# Antibody Fv design against a YCII-related domain-containing protein

The target is a bacterial YCII-related domain-containing protein.

Target sequence: MSVFALHYTYGGPPELLAEHRPAHRAFLRELHERGVNLASGPLGDDAALVVLEAADAAEVERLIQDDPLVVHGVVTEHTVREWSVTIGAVGGA

Starting Fv, numbered sequentially along each chain: VH: QVQLVQSGAEVKKPGASVKVSCKAFGYSLTYDLIHWVRQAPGQGLEWVGWISFKNGRTNYAQKFQGRVTMTRDTSISTAYMELSRLRSDDTAVYYCARLGFFPLSPIIWGQGTMVTVSS VL: DIQMTQSPSSVSASVGDRVTIACRASESIDNLLNWYQQRPGKAPQLLIYAAKYLQSGVPSRFSGSGSGTDFTLTINSLQPEDFATYYCQQYERDPRTFGGGTKLEIK

Here is the predicted structure of the unmutated complex.
Amino acid sequence: MSVFALHYTYGGPPELLAEHRPAHRAFLRELHERGVNLASGPLGDDAALVVLEAADAAEVERLIQDDPLVVHGVVTEHTVREWSVTIGAVGGA
Amino acid sequence: QVQLVQSGAEVKKPGASVKVSCKAFGYSLTYDLIHWVRQAPGQGLEWVGWISFKNGRTNYAQKFQGRVTMTRDTSISTAYMELSRLRSDDTAVYYCARLGFFPLSPIIWGQGTMVTVSS
Amino acid sequence: DIQMTQSPSSVSASVGDRVTIACRASESIDNLLNWYQQRPGKAPQLLIYAAKYLQSGVPSRFSGSGSGTDFTLTINSLQPEDFATYYCQQYERDPRTFGGGTKLEIK
């Protein structure tokens, strides 16, 4: 298992984000219950950071296909990068 | 293609315990919650709890706290629910399920396991 | 715990009828509500997620609406395969409680 930084960029109209934010938060909460989402939150009004633990980047890409903000086109771009934590702690390493 | 297959029906006496298994086929449970839901004859659905397959964390409905134990064996893709100190009102079909509906990760229910508690 | 109240508990109807089933939550659950169909002797199957979105493969005669505490499932032209029991379930928080069910019977 490795840790990944997932960065979302939002591009849809604000009302579309508002419509799907409750289901998106439920999605991230369930990933947290699963032990996958280690920490997540908004970056201003138009982006988010999600820190995930998974086997590889392909599994991260698969898991987020069910995110309501991805499904409904609110996320217009995303990046997945492996993150090597050398100072401090995120998750149960 | 993806299936959750449960162990067979059980007949138990009051005071006994039962352990139901739930094995995944055609899919890896590595990142999933497995939920347990029961349904008494002619009654509605009642949520029992979940287990995280990745780390083994559990959350139980308060009604079952202290009598239910959920475990998993990652090497054989199997989740377990054990219910102790059985009573006649524990007679039900017990389902395991992958819940948390999302359009691309379908909700999957096991076929159910009938547990009958009678003297 | 969030209590989910379904009404009616049963309804008799004919093929081609419109049927409406209500579900009320004891507190706001936003739109975090599923609808399931359960045929006798079978496990439940998901019909609708997030109050109004049809699961893949579910016929368009099914529709869902509502937000907050009051939710509705509508079947616009009943077919023989629709005679089953229907459950709502909230997933805003644990325990992920179900409604008491609505049995839809052929008249």

All structures and effects on binding described here are computed, not measured.

## Trial 1

VH Y31S, VH L33W and VL L32F together come out far behind the starting Fv in the prediction, so it remains the parent sequence.

VH Tyr31 lies against target Met1, Val36, Ala54, Glu59 and Leu63, a patch serine is probably too small to cover. VH Leu33, against target Glu30, Glu33 and Arg34, and VL Leu32, against target Pro22, Ala23 and Ala26, both become bulkier. The mutant cannot be placed reliably, so its contacts are unknown.

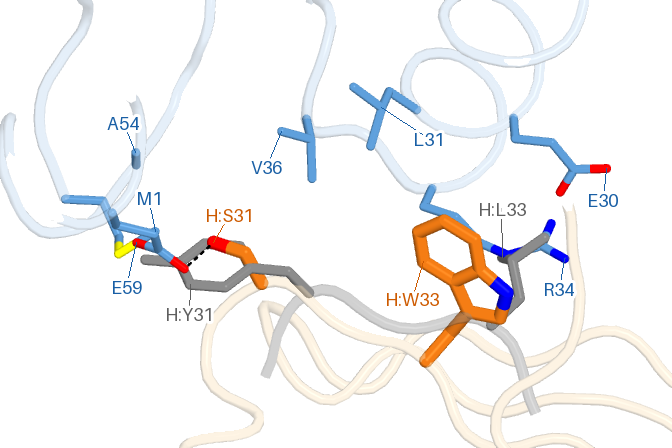
VH Y31S and L33W near target Glu30, Arg34, Val36 and Glu59, with old side chains gray, new ones orange and target residues blue. Throughout, dashed lines are the polar contacts of just the one model drawn; the description keeps to bonds found in a majority of the models.

## Trial 2

VH W50R with VH N55Y is predicted to be strongly deleterious.

Like tryptophan, VH Arg50 rests on target Glu33, and VH Tyr55 adds a hydrogen bond to target Glu53. However, VH Tyr31 leaves target Ala54 and Leu63, and VH Lys54 loses its bond to the target Gly35 backbone. These losses may outweigh the gain.

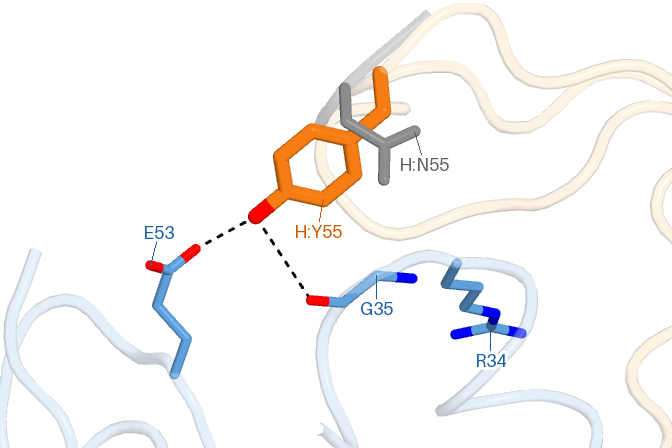
VH N55Y beside target Arg34, Gly35 and Glu53.

## Trial 3

VH L104H and VL D30E are predicted to be neutral as a pair and are not kept.

VH His104 retains leucine's contacts with target Gln65 and Asp66 and adds hydrogen bonds to both. VL Glu30 meets target Pro22 as aspartate does. The new bonds may only repay the cost of removing water from polar groups.

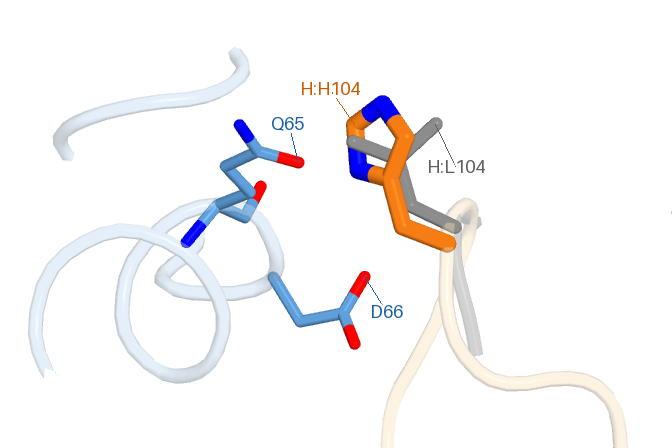
VH L104H beside target Gln65 and Asp66.

## Trial 4

With VH L33D, S52K and L99W, the design falls far behind in the prediction.

No dependable complex emerges. In the parent sequence, VH Leu33 touches target Glu30 and Glu33, and VH Ser52 bonds to the target Arg34 backbone. Aspartate and lysine would each bring like charges together, a plausible penalty. VH Leu99 only grazes target Glu30.

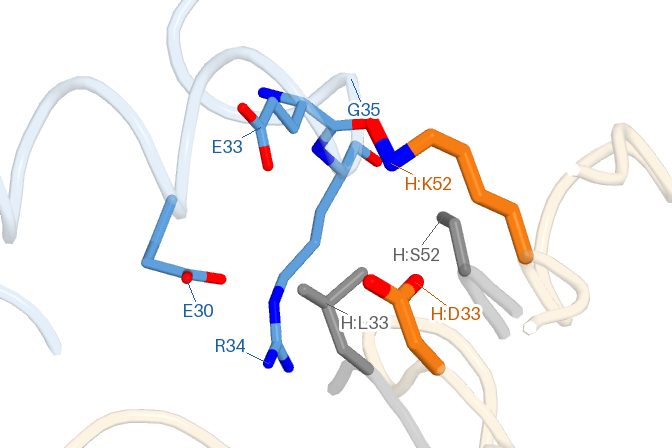
VH S52K and L33D near target Glu30, Glu33 and Arg34.

## Trial 5

Pairing VH S52E with VH L99Q is predicted to be highly deleterious.

Again the mutant's placement is uncertain. Designs with either charge at VH 52 fare badly, suggesting that space beside target Arg34 is limiting, although both also replace VH Leu99.

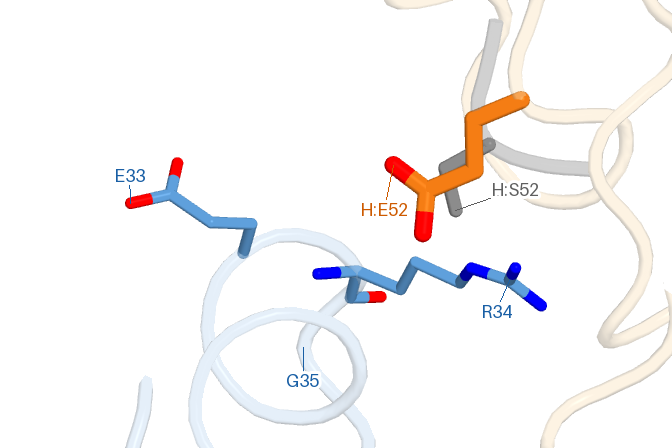
VH S52E beside target Glu33, Arg34 and Gly35.

## Trial 6

VL D30Y, E92F and R96Y come out ahead in the prediction, and all three enter the parent sequence.

VL Tyr30 still contacts target Pro22, and VL Phe92 keeps a backbone hydrogen bond to target Arg29. VL Tyr96 exchanges arginine's salt bridges with target Glu30 and Glu33 for packing and a hydrogen bond with Glu30. Although VH Leu33 and VL Leu32 lose some packing, aromatic groups may be cheaper than charges to bury against this helix. No single mutation can be credited.

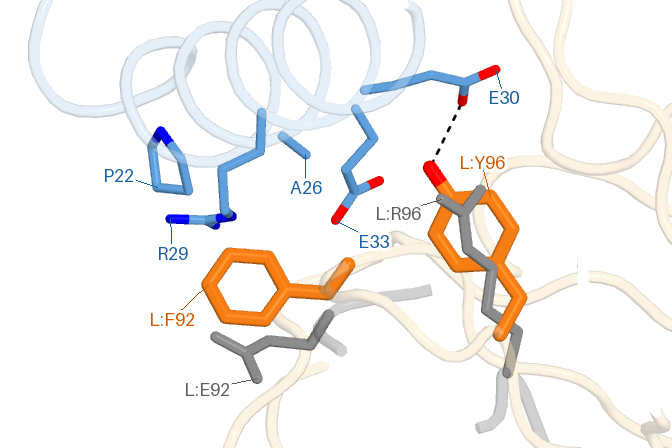
VL E92F and R96Y near target Ala26, Arg29, Glu30 and Glu33.

## Trial 7

VH W50A plus VH N55W lands far behind the new parent sequence in the prediction.

Alanine removes the ring that covers target Glu33, while tryptophan adds bulk where VH Asn55 only brushes target Arg34 and Gly35. Either could be responsible, and the modelled complex is too uncertain to tell.

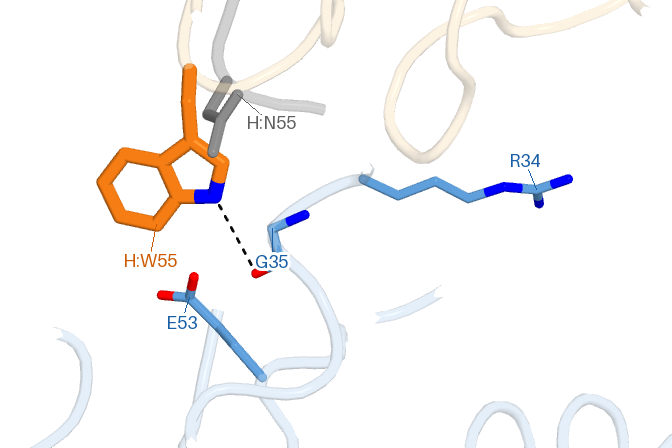
VH N55W beside target Arg34, Gly35 and Glu53.

## Trial 8

The combination of VH Y31R, K54Q and S105F is predicted to be deleterious.

VH Arg31 forms a salt bridge with target Glu59 but covers less of the surrounding patch than tyrosine. VH Gln54 has only a hydrogen bond to target Glu53 in place of lysine's salt bridge and packing. VH Phe105 trades a hydrogen bond to target Asp66 for contact with Leu31 and Arg34, and VH Ser52 releases that arginine. The new contacts apparently do not compensate.

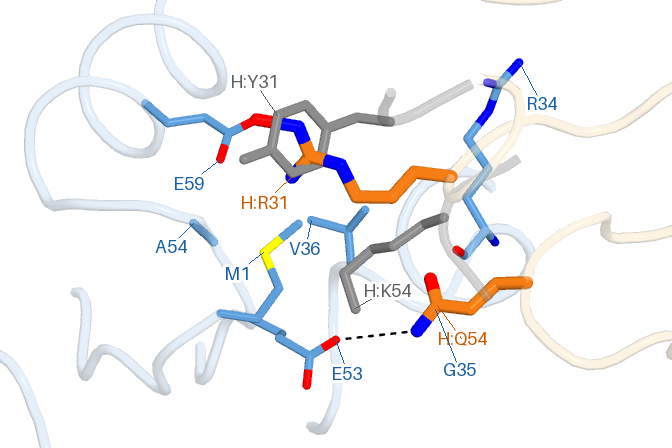
VH Y31R and K54Q near target Met1, Val36, Glu53 and Glu59.

## Trial 9

In the prediction, VH N55Q, VH F102R and VL Y96F come out far behind.

Lacking the hydroxyl, VL Phe96 loses its hold on target Glu30, and the bond from VL Phe92 to target Arg29 also disappears. This seems the likeliest cost, since VH Gln55 gains packing against target Gly35 and VH 102 remains marginal to target Asp66.

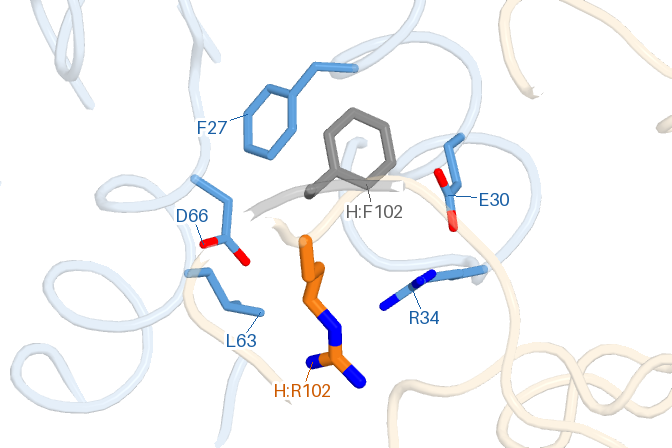
VH F102R near target Phe27, Glu30 and Asp66.

## Trial 10

VH R98Y with VL Y30F is predicted to be severely deleterious.

Replacing VH Arg98 removes a like charge near target Arg34, and VL Phe30 still meets target Pro22. The only loss is packing between VL Tyr96 and target Glu30, so the contacts do not explain an effect this large.

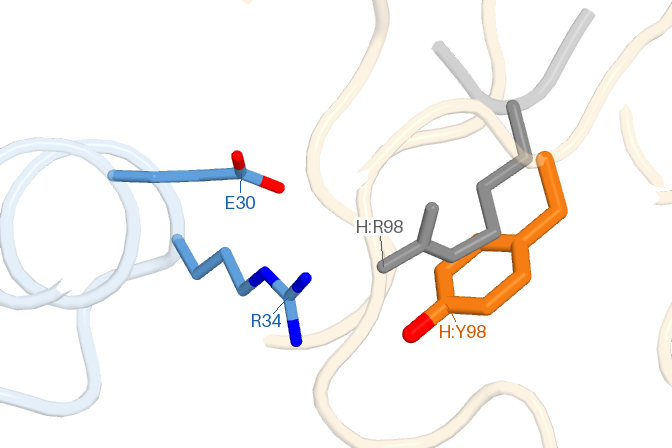
VH R98Y beside target Glu30 and Arg34.

## Trial 11

VH K54H, VL Y91F and VL R93Q leave the design behind in the prediction.

VH His54 preserves lysine's packing but turns the salt bridge with target Glu53 into a hydrogen bond. The VL mutations give up faint contacts with target Ala26 and Arg29, and VL Tyr96 switches from target Glu30 to Glu33. Both the lost charge pair and this switch may contribute.

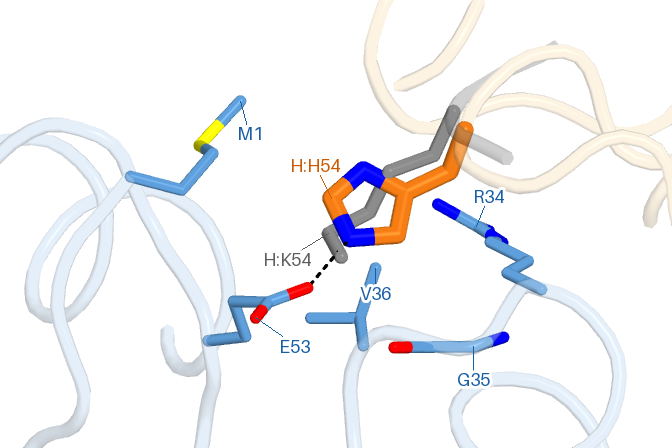
VH K54H near target Met1, Gly35, Val36 and Glu53.

## Trial 12

Together, VH F102P, VL F92E and VL D94Y are predicted to be deleterious.

The restored VL Glu92 makes a salt bridge with target Arg29, and VL Tyr94 removes a negative charge near target Glu33. Yet VH Pro102 makes no lasting contact, and VL Tyr96 again leaves target Glu30, which may outweigh the better charge matching.

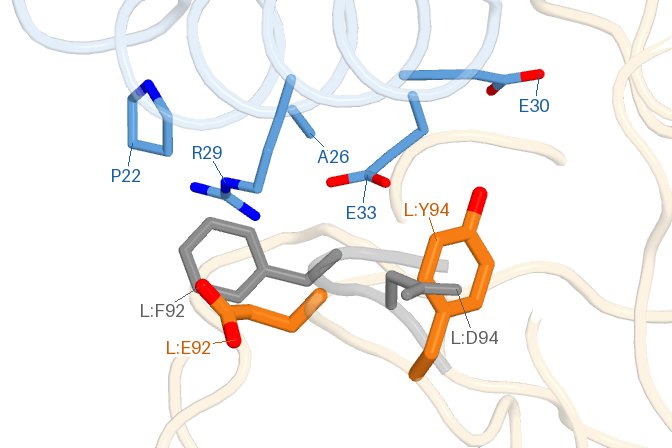
VL F92E and D94Y near target Arg29, Glu30 and Glu33.

## Trial 13

A design with VH T30W, R57K and P103R comes out behind in the prediction.

VH Arg103 forms a salt bridge with target Asp66, which proline only skims, while VH Trp30 and Lys57 find no stable partners. Meanwhile VH Tyr31 loses target Ala54, Ala55 and Glu59. Tightening one region seems to loosen a more valuable one.

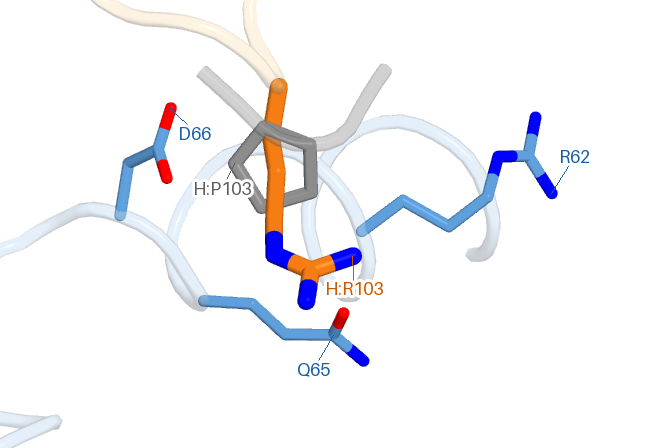
VH P103R near target Arg62, Gln65 and Asp66, with the old binder overlaid on the new pose.

## Trial 14

VH D32R, VH K54R and VL R93Y are predicted to be strongly deleterious.

VH Asp32 forms a salt bridge with target Arg34, whereas VH Arg32 confronts it with another positive charge. This reversal is the main suspect, because VH Arg54 keeps the salt bridge to target Glu53 and VL Tyr93 gains packing against target Arg29.

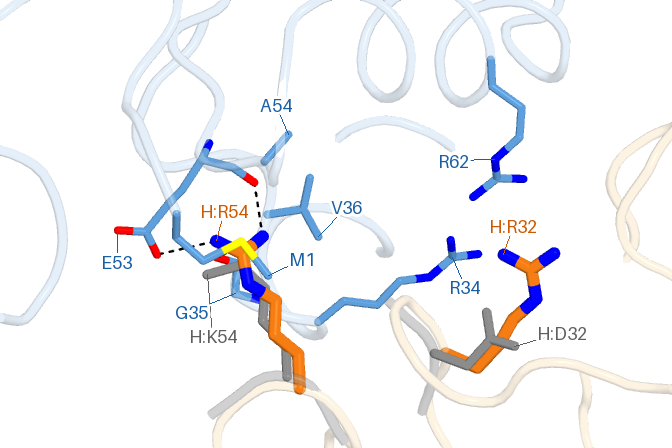
VH K54R and D32R near target Arg34, Gly35 and Glu53.

## Trial 15

The prediction puts VH L33Y with VL F92H far behind the parent sequence.

VH Tyr33 keeps contact with target Arg34 but rests on Glu30 instead of Glu33, and VL His92 loses the backbone bond to target Arg29. Leucine may fit this helix surface better, though its replacement is not tested alone.

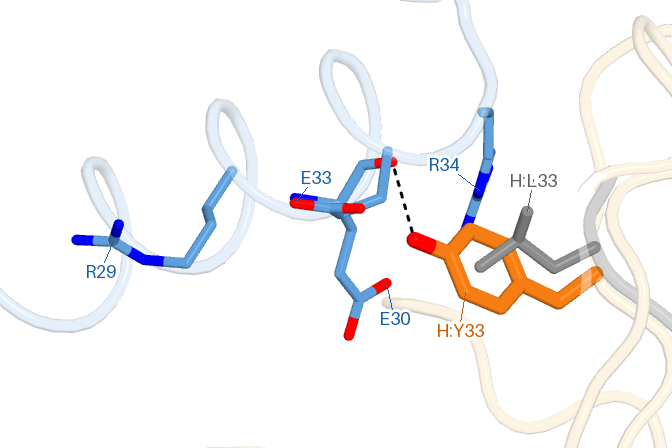
VH L33Y beside target Glu30, Glu33 and Arg34.

## Trial 16

Combining VH S52Y, F102Y and S105K is predicted to be highly deleterious.

VH Tyr52 lacks serine's bond to the target Arg34 backbone, and VH Tyr102 has no persistent contact. VH Lys105 gains a salt bridge with target Asp66, but the Fv shifts and VH Tyr31 slides off target Met1, Val36 and Ala54. This is again consistent with limited room at VH 52.

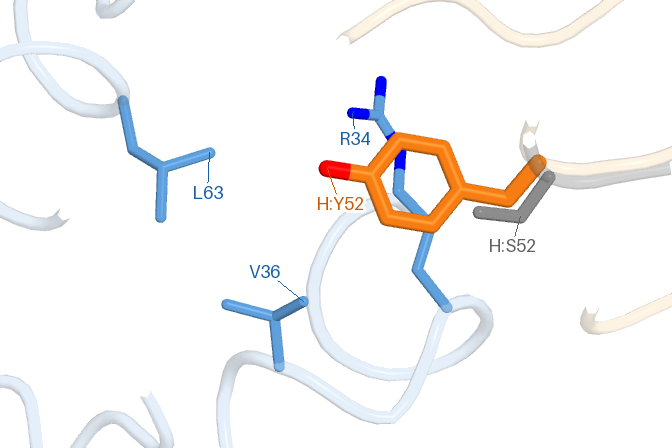
VH S52Y near target Arg34, Val36 and Leu63, with the old binder overlaid on the new pose.

## Trial 17

VH F102G and VL N31E are predicted to be beneficial, and both are kept.

VL Glu31 hydrogen-bonds to target His20, where asparagine has no regular partner. VH Gly102, like phenylalanine, hardly reaches target Asp66, so the ring appears dispensable. VH Lys54 and VL Tyr96 lose some packing but keep their polar bonds. The gain could reflect the new bond, a less crowded loop, or both.

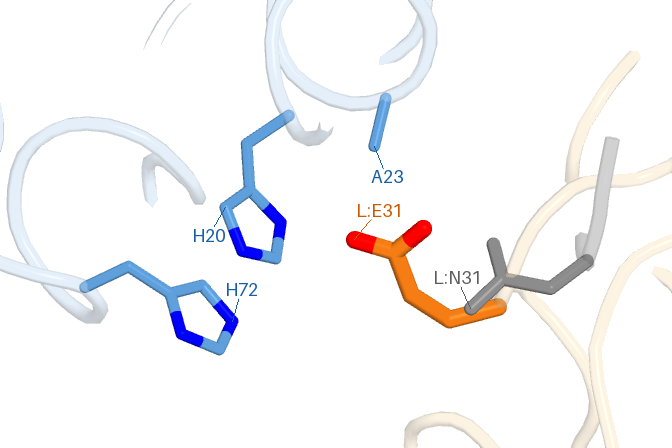
VL N31E near target His20, Ala23 and His72.

## Final design

The best design carries VH F102G and VL D30Y, N31E, E92F and R96Y. It comes out far ahead of the starting Fv in the prediction, with a confidently modelled interface.

Final sequence: VH: QVQLVQSGAEVKKPGASVKVSCKAFGYSLTYDLIHWVRQAPGQGLEWVGWISFKNGRTNYAQKFQGRVTMTRDTSISTAYMELSRLRSDDTAVYYCARLGFGPLSPIIWGQGTMVTVSS VL: DIQMTQSPSSVSASVGDRVTIACRASESIYELLNWYQQRPGKAPQLLIYAAKYLQSGVPSRFSGSGSGTDFTLTINSLQPEDFATYYCQQYFRDPYTFGGGTKLEIK

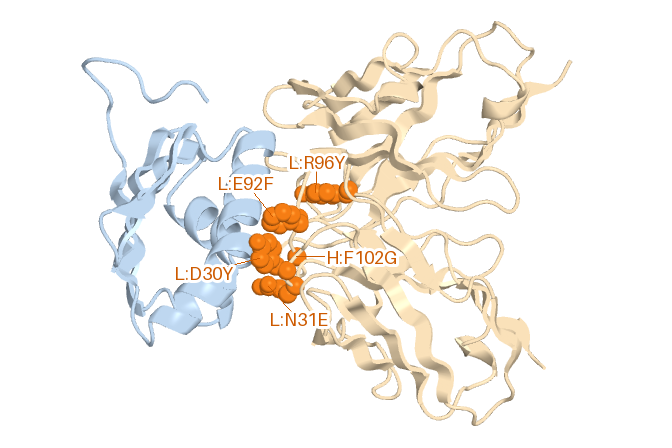
The final complex, with the target pale blue, the binder pale orange and side chains that differ from the start as orange spheres.

## What this target wants from a binder

Because mutations come in groups, these preferences are inferences. Around target Arg34, the predictions favor keeping VH intact: a broad aromatic Tyr31, an acidic Asp32, hydrophobic Leu33 and Trp50, and a small, hydrogen-bonding Ser52. VH Lys54 supplies a positive charge for target Glu53. Further along, VH Phe101 covers target Ala26, Phe27, Glu30 and Pro68, VH 102 can be glycine, and VH Leu104 and Ser105 hydrogen-bond to target Asp66.

In VL, the predictions favor aromatic residues at 30 and 92 against target Pro22 and Ala26, glutamate at 31 for target His20, and a tyrosine hydroxyl at 96 for target Glu30.

They disfavor larger side chains at VH 52 and 55, a positive charge at VH 32, and new salt bridges gained at the expense of the contacts made by VH Tyr31 or VL Tyr96.